Mutating a minibinder against ribosome-binding factor A

The target was ribosome-binding factor A from Mycoplasmatota, possibly a single domain of it.

Target sequence: MPKISIQKKESYYHQLIAQIINENLSEKFEVSVTAVKLSNDGSHLRVYFSFLKNDKKSLEYLENAKGFIKHKLAQQSTTYKVPELHFELDTVAKEVEKIDKLIKKIHQNDKKENQ

Starting binder: SIMDELLSAFLNLVAKSQAAARRQMERLGVDEFEELIERLRRRMEKGAGDERTQRTFYEMLEEVLAEARARARNQ

In silico complex, binder last:
């Protein structure tokens, strides 16, 4: 199925891009690749990042390093063409973390009321 | 209030990812859903905020509340 092949390529790119960043860029700042999304024709890859701090500045740094990342990806990709990379901030994770803290607070109060 | 903060955080999350919001809603019980629905209804009546996002979350809350009530009856 073409959809299974796309998911396989996404997992491959996710792991490889995370490896490239961890081996070559992580000493400069804390970053995680949280998700990737490959276009249906395989020509475009959206890469979502979560940063420890300074989201806007950190994303700009990665944009400036995109050429290096593409070069490393091309060197290490043995079976697939290198898609065009699009870097985006993963703000969903921040909202999920906020909700997680609030839910824990609410449920902690429920336990006190049960005693 | 904690429930008002939770409502606001959920509205922000729904605007960004309905799938992520739905996963977080699974951690709530019937009483919490009922309180969120009432607080959201009050916000919608005032006309403040993003009406499309509010309506979307309201519909999600109604669906998940029905599922939560079904689980509670089976226990």
């Amino acid at each position: 199925m073409p959809k299974i092949s796309i998911q396989k390529k996404e997992s491959y790119y996710h792991q490889l891009i995370a490896q490239i960043i961890n081996e070559n860029l992580s000493e400069k700042f804390e970053v995680s690749v949280t998700a990737v999304k490959l276009s249906n024709d395989g020509s475009h890859l959206r890469v979502y990042f979560s940063f420890l701090k300074n989201d806007k500045k950190s994303l700009e740094y990665l944009e400036n390093a995109k050429g290096f990342i593409k070069h490393k990806l091309a060197q290490q990709s043995t079976t697939y063409k290198v898609p065009e990379l699009h870097f985006e901030l993963d703000t969903v994770a921040k909202e999920v973390e906020k909700i997680d803290k609030l839910i824990k607070k609410i449920h902690q109060n429920d336990k006190k009321e049960n005693q | 209030s904690i429930m008002d903060e939770l409502l606001s955080a959920f509205l922000n999350l729904v605007a960004k990812s309905q799938a992520a919001a739905r996963r977080q809603m699974e951690r709530l019980g019937v009483d919490e859903f009922e309180e969120l629905i009432e607080r959201l209804r009050r916000r919608m009546e005032k006309g403040a905020g993003d009406e499309r996002t509010q309506r979307t979350f309201y519909e999600m809350l109604e669906e998940v509340l029905a599922e939560a009530r079904a689980r509670a009856r089976n226990q």

All structures and effects on binding below are a prediction model's estimates, not measurements.

The Lys16 to Gln mutant was predicted to outperform the starting design. In binder helix 1, the lysine had lain against target Thr91 and formed a salt bridge with Glu95. Glutamine gave up that bridge, packed against target Tyr48 and Val92, and hydrogen-bonded to Thr91, including its backbone. A neutral amide, able to donate and accept hydrogen bonds, probably suited this loop better. The mutation was kept.

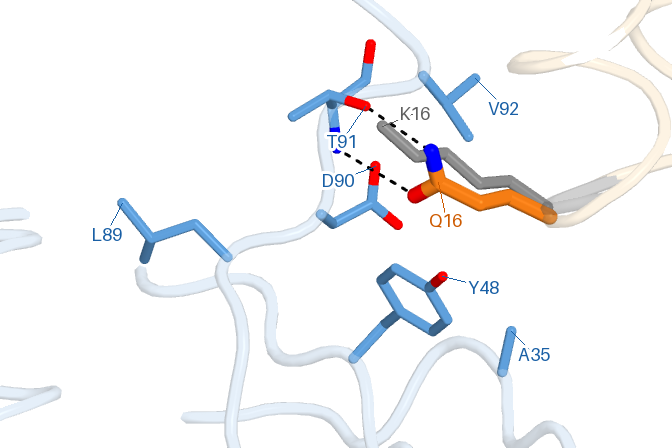
Lys16 to Gln near target Tyr48, Thr91 and Val92, with the old side chain gray, the new one orange and target residues blue. In every panel, a dashed line is a polar contact in that particular model; only those that persist from model to model count as bonds in the text.

With Asn12 to Lys and Arg27 to His, predicted binding appeared enhanced over the best design so far. Lys12, in helix 1, still touched target Glu95, but lost the asparagine's hydrogen bond and sat near the like-charged target Lys98. His27, in a loop, kept contact with target Ile103 without the arginine's salt bridge to Asp100, which hydrogen-bonded to binder Gln24 instead. These contacts did not clearly explain the gain. Both mutations were carried forward.

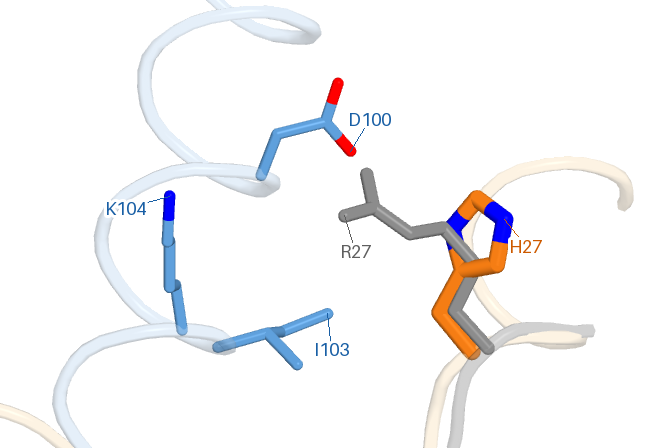
Arg27 to His near target Asp100, Ile103 and Lys104.

Incorporating Ala9 to Leu and Phe10 to Glu was expected to reduce affinity sharply. Both original helix 1 residues had rested on target Ile99, and the mutant could not be placed reliably on the target. Extra bulk or a charge against this hydrophobic surface could have been responsible. The pair was discarded.

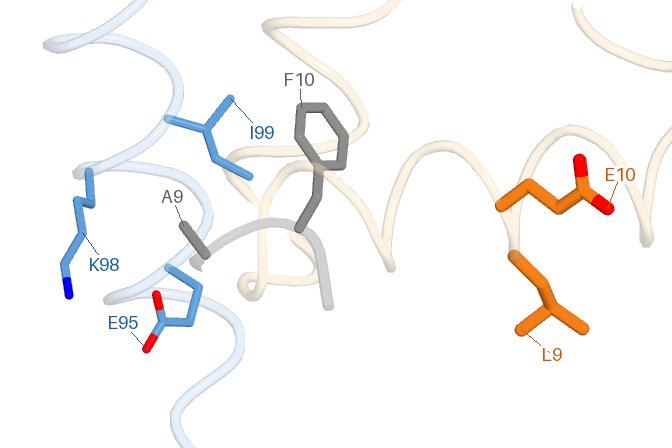
Ala9 to Leu and Phe10 to Glu, overlaid on the earlier pose near target Glu95, Lys98 and Ile99.

The Glu32 to His mutant underperformed the best design so far in the prediction. The helix 3 glutamate had touched target Ile106 and hydrogen-bonded to His107, whereas histidine made no lasting contact. The binder shifted, forming new salt bridges while its Phe10 and Gln24 left target Ile99. The glutamate may have helped hold the binder in register, and it was retained.

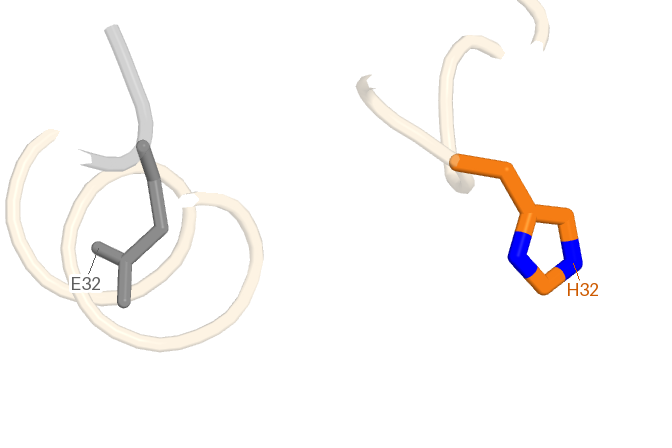
Glu32 to His, with no target residue near enough to draw.

In the presence of Gln24 to Ile and Arg52 to Val, modelled binding appeared stronger. Ile24, in helix 2, stayed on target Ile99 but gave up the glutamine's contacts with Val96 and Asp100. In helix 4, Arg52 had paired with target Glu10 and bonded to the Leu38 backbone, but lay near the positive Lys37, against which valine simply packed. Binder Leu6, Ala9 and Leu13 also gained contacts along the target helix. Relieved repulsion or better hydrophobic packing may have helped, though neither mutation was tried alone. This mutant became the best design so far.

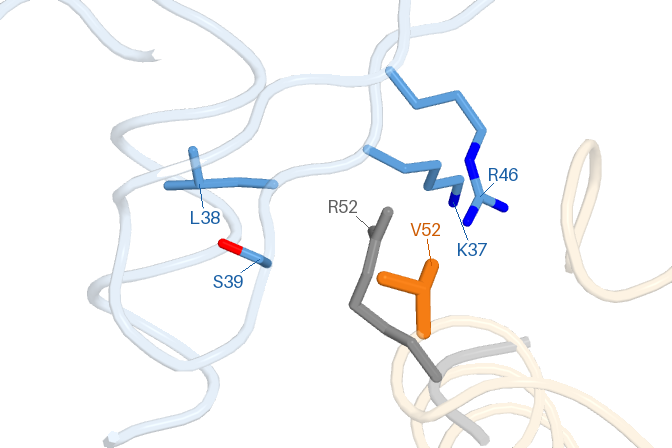
Arg52 to Val near target Lys37, Leu38, Ser39 and Arg46.

Introducing Glu51 to Ile and Val52 to Met was predicted to lower affinity greatly. Glu51 had hydrogen-bonded to the backbone of target Asn40, a bond no isoleucine side chain can make, and Val52 had touched target Lys37. Neither replacement held on to the target, and binder Arg55 lost its salt bridge to target Glu10. Helix 4 seemed to have loosened, and both mutations were dropped.

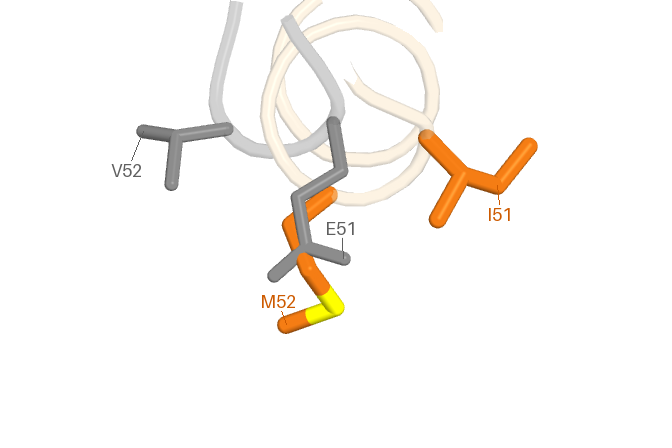
Glu51 to Ile and Val52 to Met, with no target residue near enough to draw.

The Lys12 to Asn reversion fell short of the best design so far in computed binding. Both residues touched target Glu95, and the only contact lost was between binder Thr56 and target Lys37. A positive charge near Glu95 may have been useful even without a salt bridge, so lysine stayed.

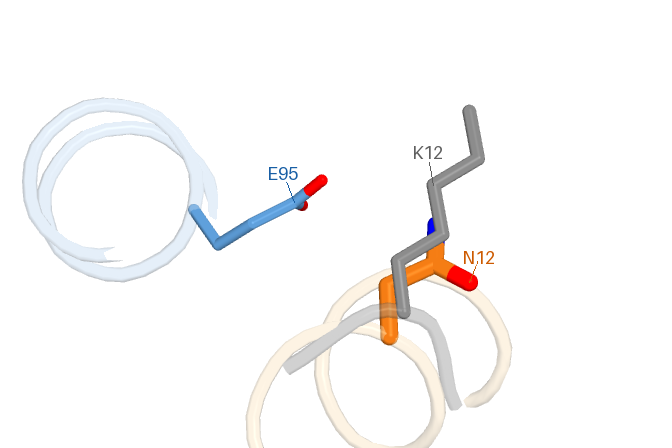
Lys12 to Asn beside target Glu95.

With Glu5 to Asp and Glu32 to Met, predicted binding appeared much diminished. Asp5, in helix 1, touched target Leu102 as the glutamate had. Met32 lay against target Ile106 instead of hydrogen-bonding to His107, and binder Glu51 lost its bond to target Asn40. The result again hinted that the His107 bond mattered, although Asp5 could have contributed. Neither was kept.

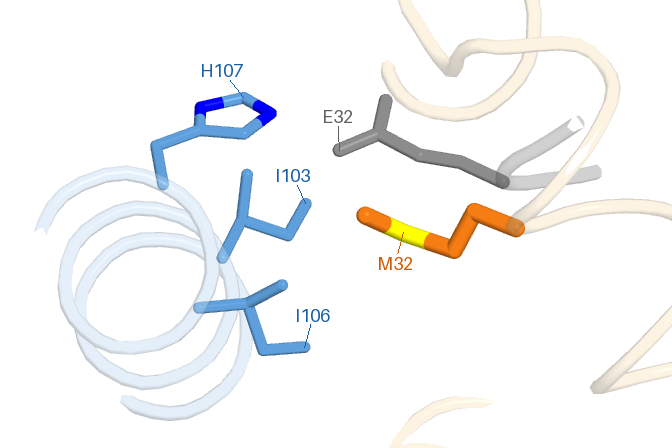
Glu32 to Met near target Ile103, Ile106 and His107.

Incorporating Leu13 to Met and Ala20 to Glu was expected to cut affinity severely. Leu13, in helix 1, had nestled among target Val92, Glu95, Val96 and Ile99, while Ala20, in helix 2, only grazed the two valines. The model found no dependable arrangement for the mutant, perhaps because a flexible methionine fitted less well or a carboxylate was unwelcome beside the valines. The pair was discarded.

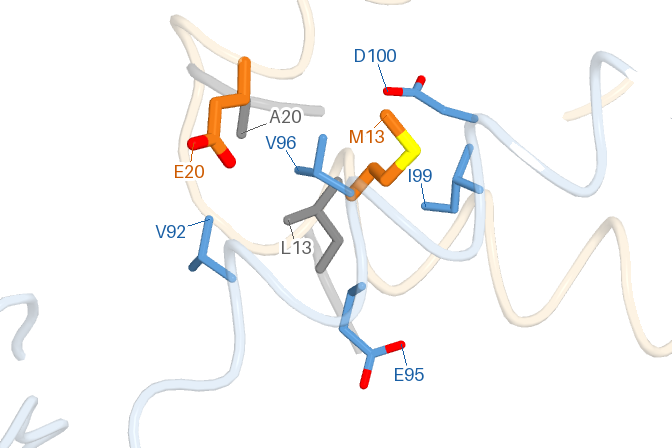
Leu13 to Met and Ala20 to Glu, overlaid on the earlier pose near target Val92, Glu95, Val96 and Ile99.

The mutant combining Lys12 to Asn and Gln16 to Met was predicted to bind far less well than the best design so far. Asn12 still touched target Glu95. Met16 spread onto target Asp90 and Glu95 but lost the glutamine's hydrogen bonds to Thr91. Since Asn12 alone had cost less, those bonds were probably worth more than the wider packing. Neither mutation was adopted.

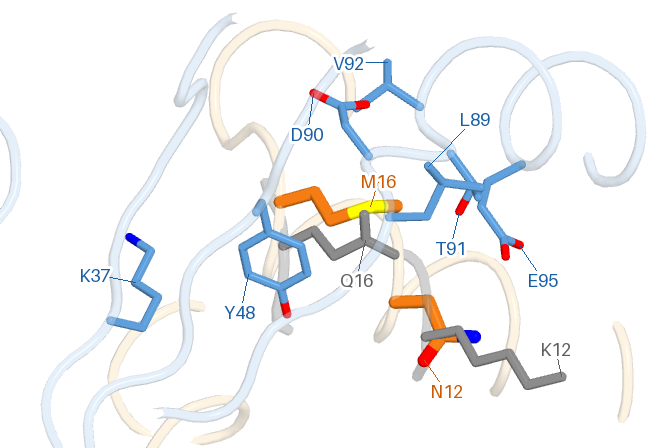
Lys12 to Asn and Gln16 to Met near target Tyr48, Asp90, Thr91, Val92 and Glu95.

In the presence of Glu62 to Tyr, modelled binding appeared greatly weakened. The helix 4 glutamate had formed a salt bridge with target Lys3, whereas tyrosine found no stable partner. Binder Ile2 and Leu6 also lost contacts on the long target helix. The charge pair likely acted as an anchor, and Glu62 was retained.

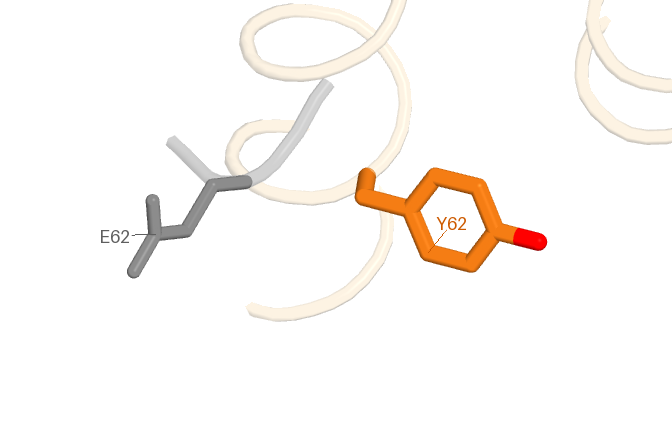
Glu62 to Tyr, with no target residue near enough to draw.

Introducing Glu5 to Asp and Glu59 to Asp was predicted to reduce affinity. Asp5 stayed on target Leu102, and Asp59, in helix 4, added a salt bridge to its existing contact with target Lys3. However, binder Leu6 left target Ile103 and binder Thr56 left target Lys37. The new bridge apparently did not compensate, and the pair was dropped.

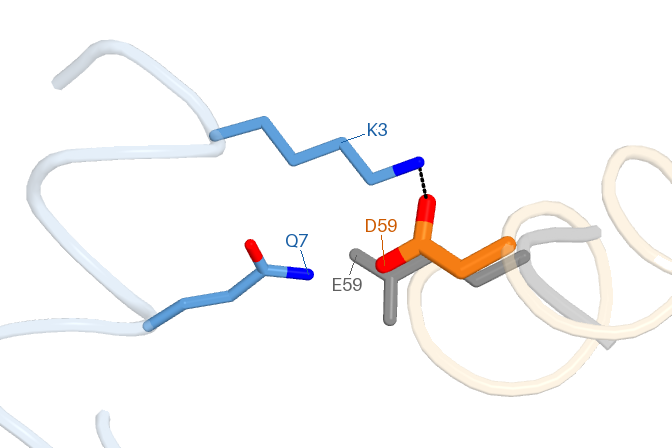
Glu59 to Asp near target Lys3 and Gln7.

The Val52 to Tyr mutant trailed the best design so far in predicted binding. The ring reached beyond target Lys37 to Leu38, Ser39 and Arg46, but binder Thr56 lost its own contact with Lys37. The bulkier residue may have disturbed the seating of helix 4, so valine stayed.

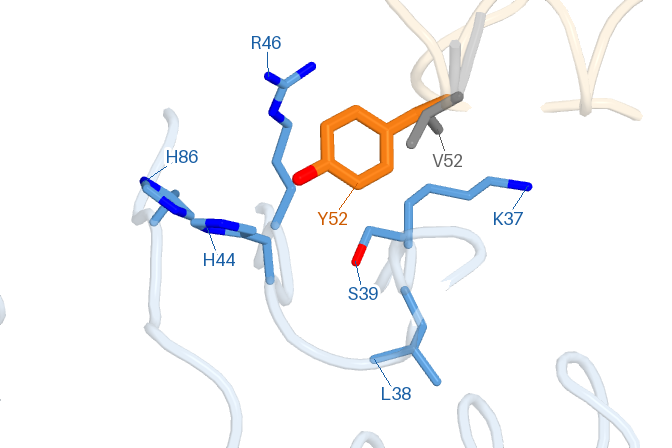
Val52 to Tyr near target Lys37, Leu38, Ser39 and Arg46.

With Arg55 to Glu, computed binding appeared drastically diminished. From helix 4, the arginine had packed against target Ile6, formed a salt bridge with Glu10, and hydrogen-bonded to Asn40 and the Leu38 backbone. Glutamate kept none of this and was presumably repelled by Glu10. Binder Glu51 also lost its bond to target Asn40. The mutation was discarded.

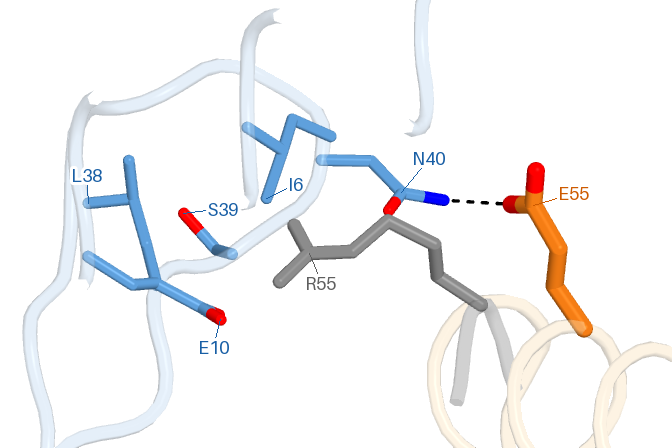
Arg55 to Glu near target Ile6, Glu10, Leu38 and Asn40.

Incorporating Glu59 to Asp alone was expected to lower affinity. Aspartate again formed a salt bridge with target Lys3, and the same binder Leu6 and Thr56 contacts disappeared. Its shorter reach may have drawn the binder slightly out of place, and aspartate is also less favorable in a helix. Glu59 was retained.

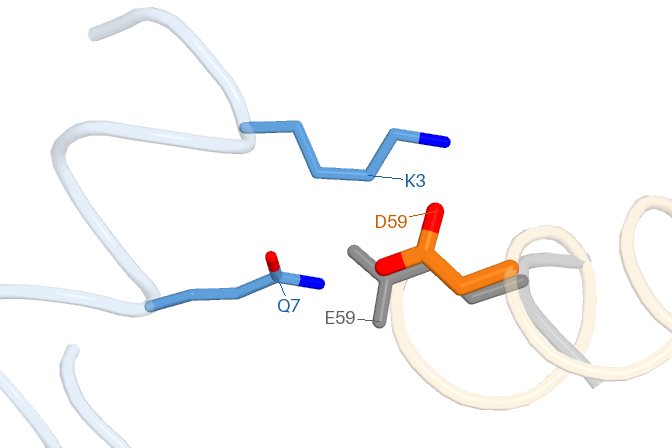
Glu59 to Asp beside target Lys3 and Gln7.

The Ala20 to Asp mutant was predicted to underperform the best design so far by a wide margin. Alanine had brushed target Val92 and Val96, and aspartate brushed only Val92. The binder moved, pulling its Ala9 and Phe10 off target Ile99. As with the earlier glutamate, a charge beside this hydrophobic patch was a plausible cause. Alanine stayed.

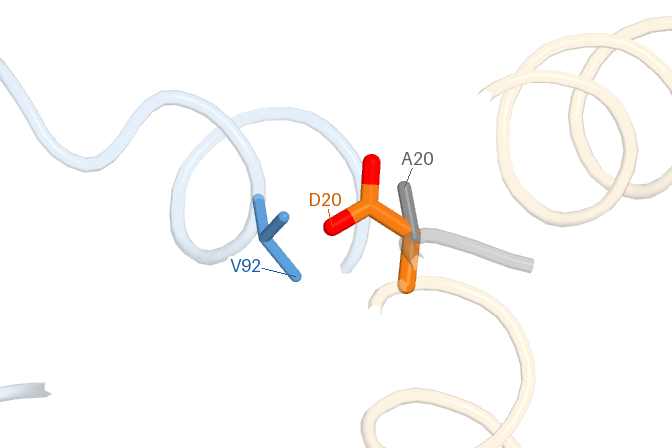
Ala20 to Asp near target Val92.

In the presence of Gln16 to Met and Arg55 to Leu, predicted binding appeared far weaker. Met16 packed around target Tyr48 and Thr91 without hydrogen-bonding, and Leu55 kept none of the arginine's contacts. Two polar anchors were lost together, so their costs could not be separated. Neither mutation was kept.

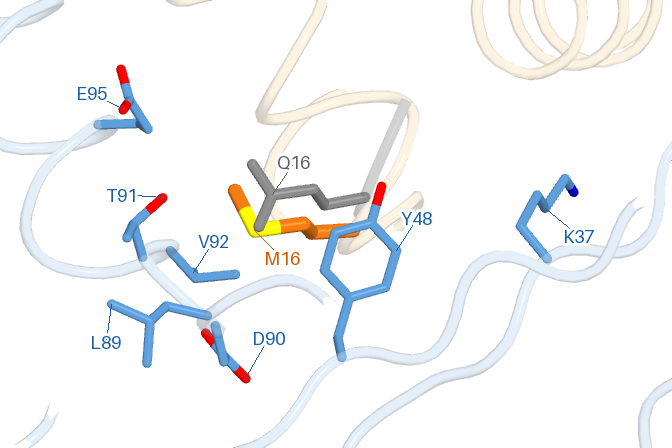
Gln16 to Met near target Tyr48, Asp90, Thr91 and Val92.

The best design overall carried Asn12 to Lys, Lys16 to Gln, Gln24 to Ile, Arg27 to His and Arg52 to Val. It was predicted to bind far better than the starting design, with a confidently modelled interface.

Final binder: SIMDELLSAFLKLVAQSQAAARRIMEHLGVDEFEELIERLRRRMEKGAGDEVTQRTFYEMLEEVLAEARARARNQ

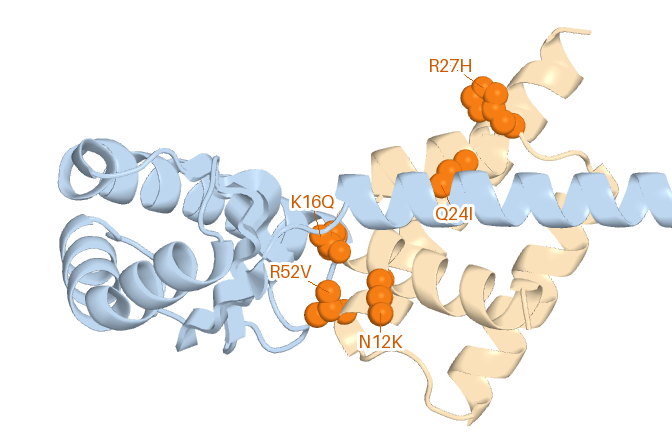
The final complex, with the target pale blue, the binder pale orange and side chains that differ from the start as orange spheres.

Overall, the predictions favored a hydrophobic binder face, made of Ile2, Leu6, Ala9, Phe10, Leu13 and Ile24, along the target helix from Val92 to Ile106, centered on Ile99. Around it they favored specific polar partners: Gln16 for target Thr91, Lys12 near target Glu95 and Glu32 for target His107. On helix 4, they favored Arg55 for target Glu10, Leu38 and Asn40, Glu51 for the Asn40 backbone, Glu59 and Glu62 for target Lys3, and a compact valine at 52 against target Lys37. They argued against acidic residues beside the hydrophobic patch, especially at binder position 20, against bulk at 52, and against trading polar anchors for hydrophobic side chains. An added salt bridge or broader contact was not enough when packing elsewhere was lost.